# Fitting a nanobody to a ricin B lectin domain

How does a binder cover a surface where tyrosine rings and small aliphatic side chains lie beside arginines, glutamines and exposed backbone? Nonpolar groups gain from burial, while polar groups need partners to replace the water they lose. This site on a ricin B lectin domain-containing protein from Actinoplanes poses both problems.

Target sequence: MPRLPRVLAALVAGTTAFAPVPAPPPLHQGRVFTKADDTRCLTGGAVGALLSVRACDDQTPGQRWYQASTGALYNGLNCIRAEGALVRVAACNGGDPAQDWWFIEEIRSGRYGPCLTDEGDGTVRLQPCTWTLNQKWISSS

Starting nanobody (VHH): QVQLVESGGGLVQVGGSLRLSCVVSGSIPSVYIIGWYRQAPGKRREMVADIHFEDATFYAGSVKGRFTISRDNAKKTSYLQMNNVKPEDTGVYYCRLETDGDYWGQGTQVTVSS

Computed backbone of the complex, before any changes:
């Protein structure tokens, strides 16, 4: 009977050092535009500015959008705040429910609230959700 | 006092790669954006890329797909990996830290030769 030699593989025990947990990837980042029109971008700016849509331009500071894995939605270092049907740039306040946004395809004010809408004239308003392309937003970093 | 120091600039051939580093010293808030701007002679300074403290990024269209911004929190360092460089990437590259203040480094020269 032929016998094959066995090579004893020594398993080196791995280190017990704690590895940091990787941060989850951001939910959205970059420019934001509707499925209806990718040439005009969601635009904020300084605190107090009304949210609008304007021609996409990489050098326009108000067109930089970041959504952390926690769901917080940023325009630069600021947030956005629902004020009735209008939306304004505001200093971030995690305790303000008017700054809670749900961005899957629609951008909703609150989980079940109205939808951010490109009105077609450069203005942006919160409207009842209609599932139309002017209420479906894409982020593209 | 917050200070930013860029390094890694130099001469690179068209199509080559270069990595820039920006080390932040001093105490900074937990909410910030760190990024890279560049200025060619006779041109205005322009945004290249930035990274939000929660790792979301923004890229200028002229560099998207070629440049990658990253950060290392333990080293308080941001990196700009520049791949497939073009002559129009020539300029002085500045690190910028946006907090409740606005801080700039001194710049590092990048020269893309044909």
């Amino acid at each position: 009977m032929p016998r094959l030699p066995r090579v004893l593989a020594a398993l080196v025990a791995g280190t017990t050092a704690f590895a940091p947990v990787p941060a989850p990837p951001p939910l959205h980042q970059g420019r934001v535009f509707t499925k209806a029109d990718d040439t005009r971008c969601l635009t904020g700016g300084a605190v107090g500015a009304l949210l609008s849509v304007r021609a996409c331009d990489d050098q326009t500071p108000g067109q930089r959008w970041y959504q952390a894995s926690t769901g917080a939605l940023y325009n630069g270092l600021n947030c956005i705040r629902a004020e009735g049907a209008l939306v304004r740039v505001a200093a971030c306040n995690g305790g303000d429910p008017a700054q809670d946004w749900w961005f899957i395809e629609e951008i909703r004010s609150g989980r079940y609230g109205p939808c951010l809408t490109d009105e077609g004239d450069g203005t942006v308003r919160l409207q009842p959700c209609t599932w139309t392309l002017n209420q479906k937003w894409i982020s593209s970093s | 006092q917050v200070q930013l120091v860029e390094s890694g600039g130099g001469l690179v051939q068209v199509g080559g790669s270069l990595r820039l580093s920006c080390v932040v010293s001093g105490s900074i808030p937990s909410v910030y954006i760190i990024g890279w701007y560049r200025q060619a002679p006779g041109k205005r300074r322009e945004m290249v890329a930035d990274i939000h403290f929660e790792d979301a990024t923004f890229y200028a269209g002229s560099v998207k797909g070629r440049f990658t911004i990253s950060r290392d929190n333990a080293k308080k360092t941001s990196y700009l990996q520049m791949n497939n460089v073009k002559p129009e990437d020539t300029g002085v590259y500045y690190c910028r830290l946006e907090t409740d203040g606005d801080y700039w480094g001194q710049g590092t020269q990048v020269t893309v030769s044909s």

All structures and binding outcomes here come from computed models of the complex, with nothing measured. Numbering runs sequentially along each chain and follows no antibody scheme. Target residues are always labelled as such, and all others belong to the binder. The baseline is the best design so far.

## 1. E98S and T99R

Q: In CDR3, E98 forms a salt bridge with target R64, and T99 grazes target L77. Do E98S and T99R together tend to improve or spoil predicted binding?

A: They seem to do neither, so the baseline stays. Both new residues only skim target L77. The salt bridge is gone, as are the contacts of A56 with target P26 and T57 with target Q29. The bridge appears dispensable, although the two mutations could offset each other.

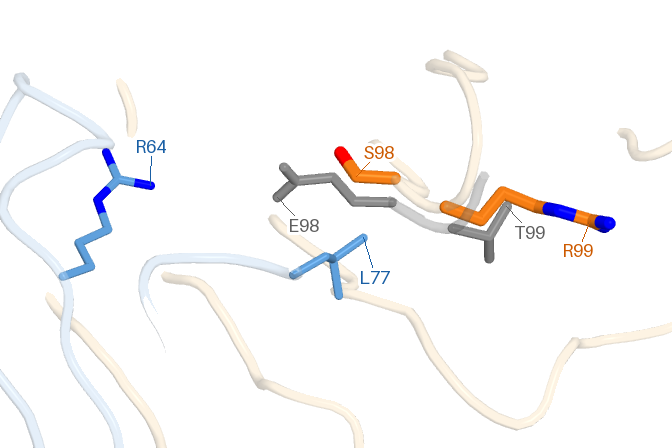
E98S and T99R near target R64 and L77, with old side chains gray, new ones orange and target residues blue. In every panel, a dashed line is a polar contact in that particular model; the description keeps to bonds found in a majority of the models.

## 2. F58Q and Y59L

Q: In CDR2, F58 lies against target G30, R31, R64 and Y66, and the Y59 backbone hydrogen-bonds to target R31. What are F58Q and Y59L likely to do to binding?

A: Likely diminish it greatly. The variant has no reliable modelled position and is dropped. Losing aromatic surface may be the cause, but neither mutation can be singled out here.

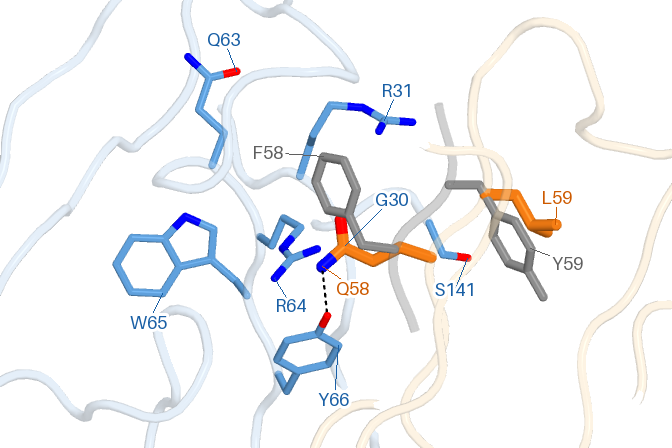
F58Q and Y59L with target G30, R31, R64 and Y66.

## 3. F58S

Q: F58S alone removes the ring that covers target G30, R31, R64 and Y66. Is binding lost?

A: Yes, predicted binding declines sharply, and the baseline stands. No convincing complex emerges. A flat ring can rest against glycine backbone and arginine side chains, and serine is probably too small and polar to replace it.

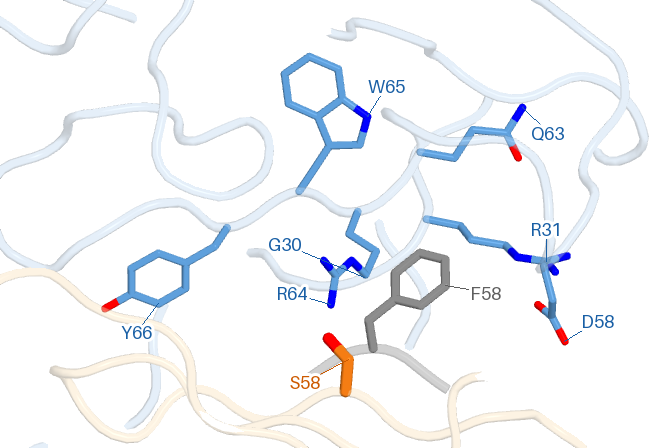
F58S among target G30, R31, D58, R64 and Y66.

## 4. F58S and T99K

Q: F58S removes the same ring, while T99K adds a positive charge where threonine brushes target L77. Is this binder expected to be weaker or stronger?

A: Far weaker, and it is discarded. Again the model finds no dependable placement, so lysine apparently cannot make up for the missing ring.

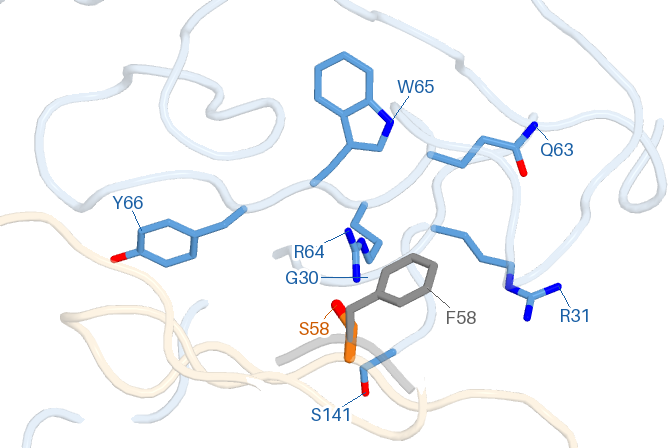
F58S beside target G30, R31, R64 and Y66.

## 5. V31L and E54T

Q: V31 in CDR1 just reaches target L77, and E54 in CDR2 rests on target A68. Do V31L and E54T tend to improve or spoil predicted binding?

A: They tend to improve it, and both enter the baseline. L31 remains marginal, while T54 contacts target A68 and Y74. F53 gains contact with target L77, and D50 settles against target Y66 but loses its salt bridge to target R64. Threonine's methyl group may suit the alanine and tyrosine patch, though this variant cannot divide the credit.

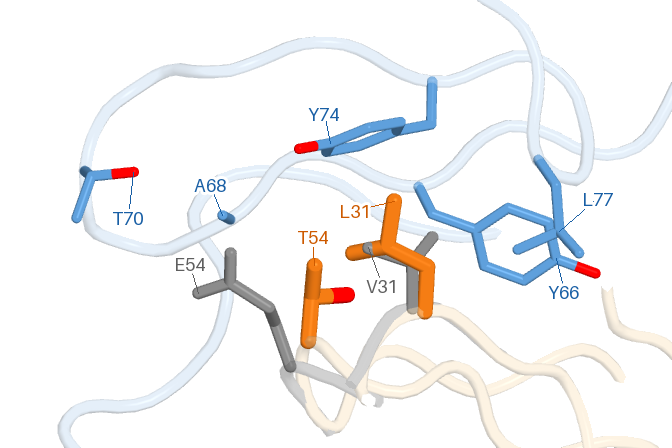
V31L and E54T with target A68, Y74 and L77.

## 6. D50T

Q: D50 in CDR2 lies against target Y66 and hydrogen-bonds to it. What is D50T likely to do to binding?

A: Likely diminish it, so D50 stays. T50 only brushes target R64 and Y66. Threonine probably lacks the reach and geometry of the carboxylate, a good acceptor for a tyrosine hydroxyl.

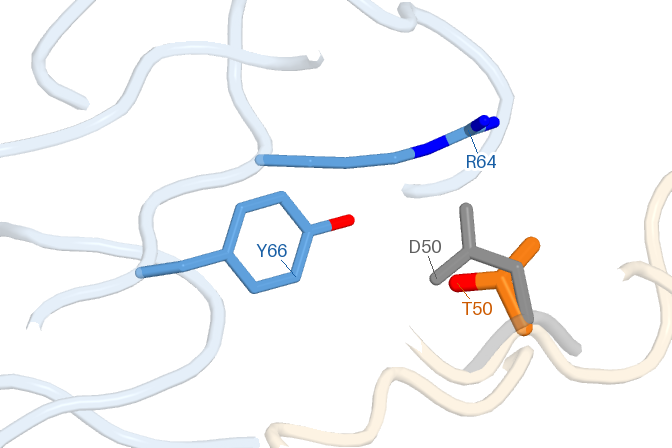
D50T beside target R64 and Y66.

## 7. T54G

Q: T54G removes the side chain that meets target A68 and Y74. Is binding lost?

A: Yes, predicted binding falls steeply, and T54 is retained. The model cannot place this variant with confidence. Glycine offers nothing to cover the patch and may also loosen the loop.

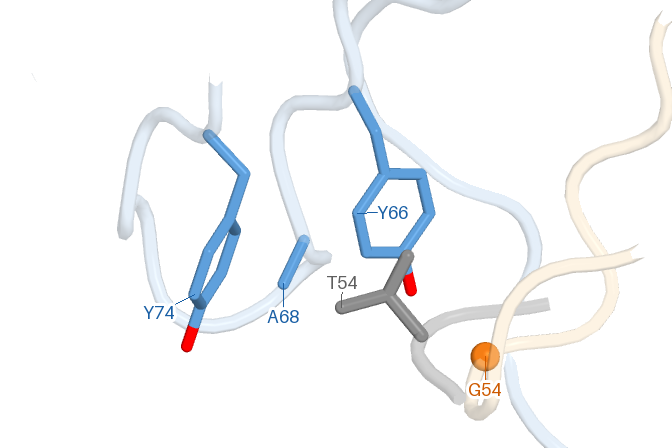
T54G near target Y66, A68 and Y74.

## 8. Y32F and D50Q

Q: Y32 in CDR1 grazes target L77, and D50 hydrogen-bonds to target Y66. Is the binder with Y32F and D50Q predicted to be weaker or stronger?

A: Much weaker, and neither mutation is kept. There is no trustworthy complex to inspect. The longer, neutral glutamine may upset the hydrogen bond, but Y32F could also contribute.

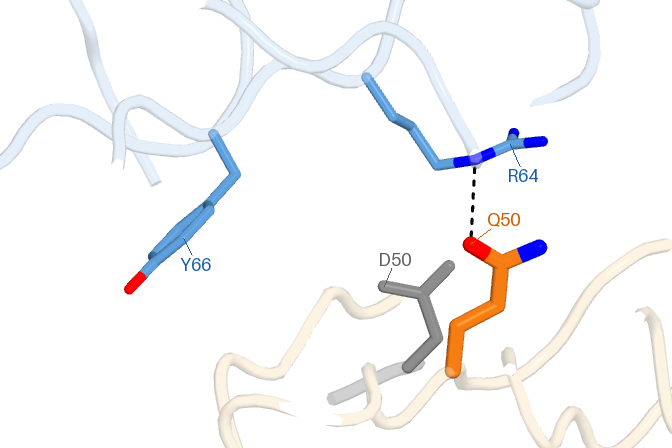
D50Q beside target R64 and Y66.

## 9. T57V

Q: T57 in CDR2 hydrogen-bonds through its backbone to target Q29. Does T57V tend to improve or spoil predicted binding?

A: It tends to improve it, and V57 joins the baseline. The bond to target Q29 survives, and the backbone of target S141 now hydrogen-bonds to the Y59 backbone instead of K64. Valine keeps threonine's branched shape and favors an extended chain, which may help align this pairing.

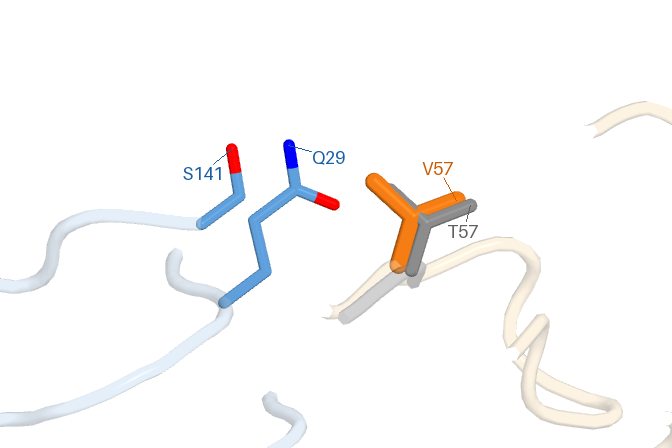
T57V with target Q29 and S141.

## 10. D50L

Q: D50L puts a hydrocarbon side chain where aspartate hydrogen-bonds to target Y66. What is it likely to do to binding?

A: Likely diminish it severely, leaving the baseline unchanged. No reliable binding arrangement is found. Leucine resembles aspartate in shape but its side chain cannot accept a hydrogen bond, suggesting that shape alone is insufficient.

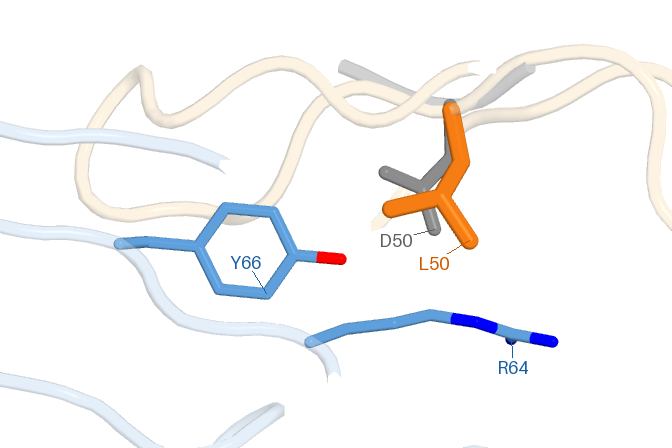
D50L laid onto the earlier design's pose, near target R64 and Y66.

## 11. V57P

Q: The V57 backbone hydrogen-bonds to target Q29. Is binding lost with V57P?

A: Yes, modelled binding declines, so valine stays. P57 only skims target Q29 and S141. D50 trades its hold on target Y66 for a salt bridge with target R64, which loses its contact with framework residue M47. Proline has no backbone NH and restricts the chain, which plausibly breaks the bond and shifts its neighbors.

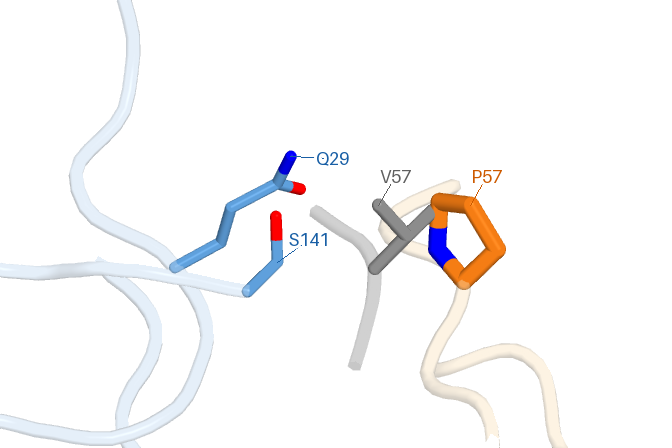
V57P with target Q29 and S141.

## 12. A56N

Q: A56 in CDR2 sits against target P26 and Y66. Is the binder with A56N expected to be weaker or stronger?

A: Far weaker, and alanine remains. N56 contacts target Q29 and Y66 and hydrogen-bonds to the backbone of target Q67. D50 gains a salt bridge to target R64 but loses its packing against target Y66. These contacts do not readily explain so large a drop, though crowding is possible.

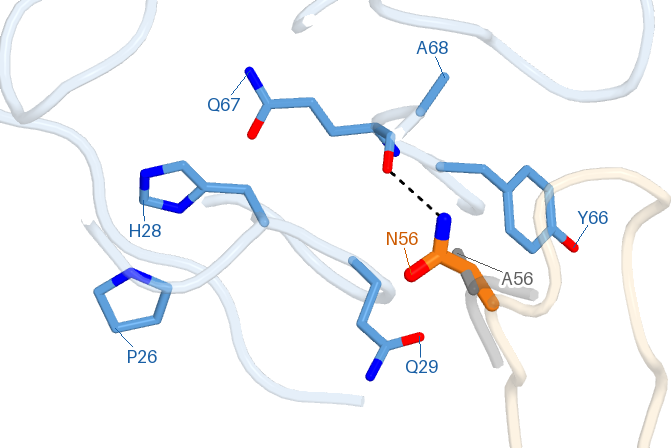
A56N among target P26, Q29, Y66 and Q67.

## 13. L31K

Q: L31 in CDR1 makes only glancing contact with target L77. Does L31K tend to improve or spoil predicted binding?

A: It tends to improve it, and K31 is carried forward. Lysine lightly touches target Y74, L77 and C92, while A56 shifts from target P26 to target Q29. The contacts offer no clear explanation. A flexible, charged side chain may simply suit this edge of the interface.

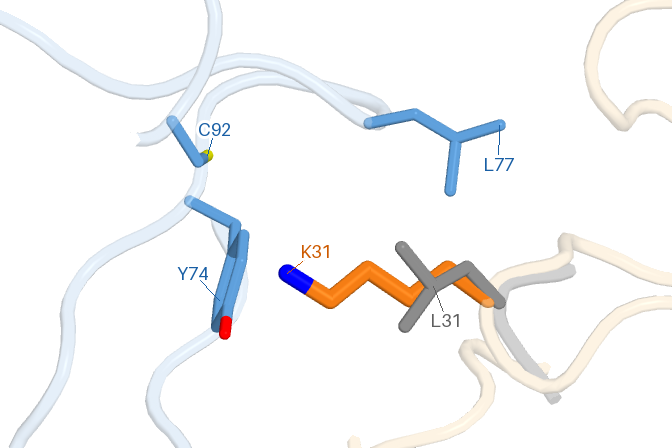
L31K near target Y74, L77 and C92.

## 14. T54E

Q: T54 rests against target A68 and Y74. What is T54E, a return to the starting residue, likely to do to binding?

A: Likely diminish it greatly, so threonine stays. E54 keeps contact with target A68 but loses target Y74. New contacts from I33 to target Y66 and Y37 to target R64 do not compensate. This isolated reversal suggests that E54T contributed to the gain in variant 5.

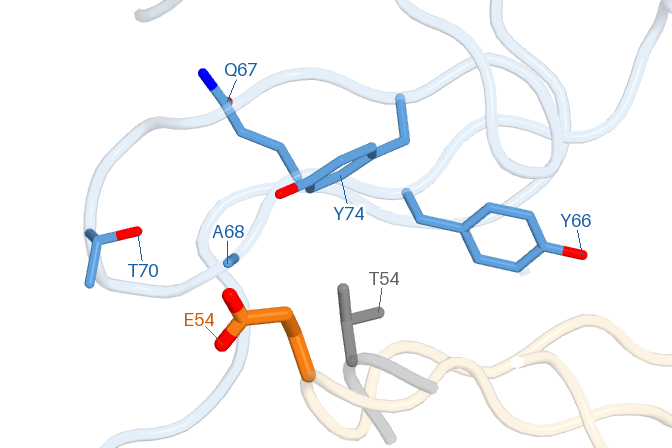
T54E beside target Y66, A68 and Y74.

## 15. D50P

Q: D50P places a rigid ring where aspartate engages target Y66. Is binding lost?

A: Yes, computed binding drops heavily, and the variant is set aside. P50 scarcely reaches target R64 and Y66. Backbone hydrogen bonds from M47 to target Q59 and Y59 to target R31 disappear, while both E98 and the like-charged R96 approach target R64. Beyond removing the carboxylate, proline probably shifts how the binder sits.

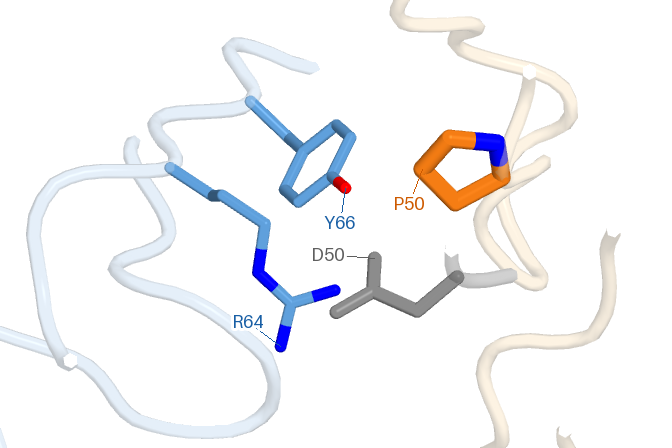
D50P beside target R64 and Y66.

## 16. H52Q and V57N

Q: H52 in CDR2 lies against target Y66 and Y74 and hydrogen-bonds to the backbone of target G76. The V57 backbone bonds to target Q29. Is the binder with H52Q and V57N predicted to be weaker or stronger?

A: Much weaker, so the baseline holds. Q52 merely grazes target Y66 and G76, and N57 hardly reaches target Q29. D50 also loses its hydrogen bond to target Y66. The missing histidine ring, the missing valine branch, or both could be responsible.

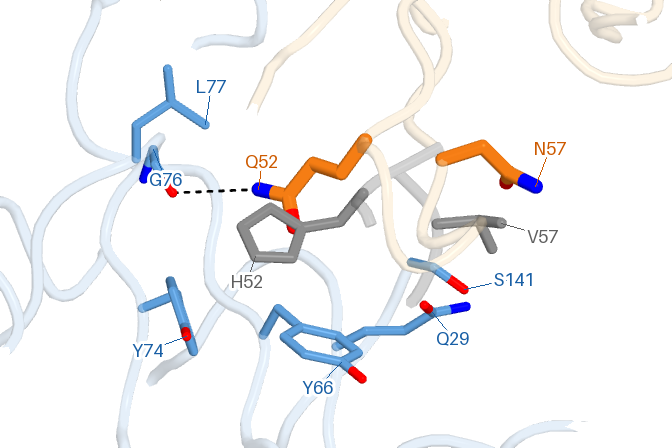
H52Q and V57N with target Q29, Y66, Y74 and G76.

## 17. T54Q

Q: T54Q puts a longer, neutral side chain where threonine meets target A68 and Y74. Does it tend to improve or spoil predicted binding?

A: It tends to spoil it badly and is not kept. Q54 leaves that patch for target Y66, and the hydrogen bonds from D50 to target Y66 and Y59 to target R31 vanish. Since glutamine, glutamate and glycine all fare poorly, size and shape probably matter more here than charge.

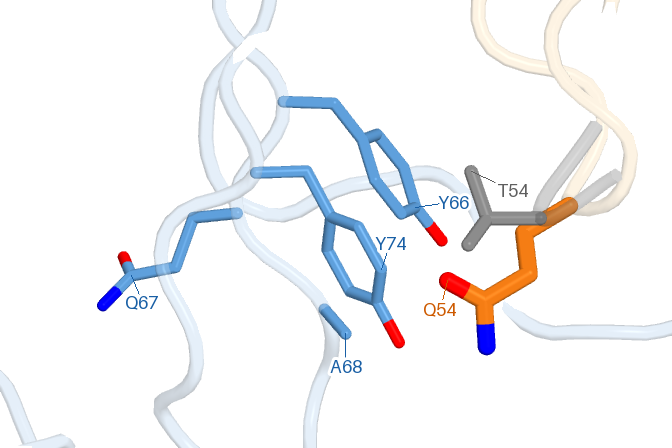
T54Q near target Y66, A68 and Y74.

## The resulting design

The best design is variant 13, which carries V31K, E54T and T57V relative to the start. It is predicted to bind far better than the starting nanobody, and its interface is modelled with confidence.

Final sequence: QVQLVESGGGLVQVGGSLRLSCVVSGSIPSKYIIGWYRQAPGKRREMVADIHFTDAVFYAGSVKGRFTISRDNAKKTSYLQMNNVKPEDTGVYYCRLETDGDYWGQGTQVTVSS

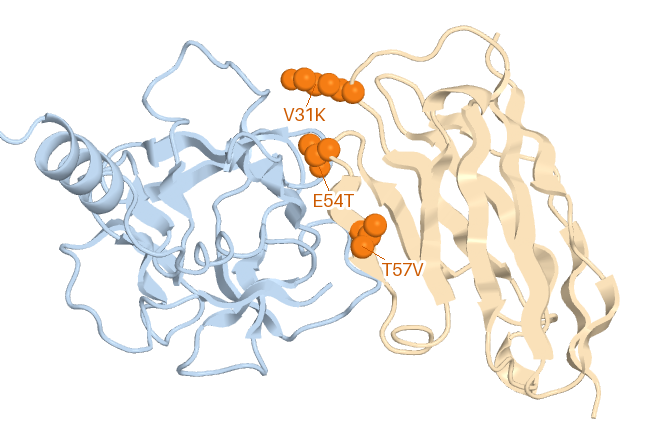
The whole final complex, with the target pale blue, the binder pale orange and side chains that differ from the start as orange spheres.

## What this target wants

The predictions favor an interface carried by CDR2. Aspartate at 50 supplies a hydrogen bond to target Y66, and compact, branched threonine at 54 covers target A68 and Y74. Position 58 favors an aromatic ring over target G30, R31 and R64. The rings of H52 and F53 also meet target Y74, although neither is tested alone.

The models prefer small alanine at 56 and valine at 57, with the backbones of 57 and 59 hydrogen-bonded to target Q29, R31 and S141. Framework residues M47 and G61 add backbone bonds to target Q59 and D58. At the edge, lysine is favored over leucine at 31.

The predictions argue against replacing D50, lengthening or removing the side chain at 54, and placing asparagine at 56, proline at 57 or a small polar residue at 58. They also give little reason to chase a salt bridge with target R64, which appears in several variants predicted to bind more weakly. They favor a close fit around target Y66 and Y74, with the backbone hydrogen bonds intact.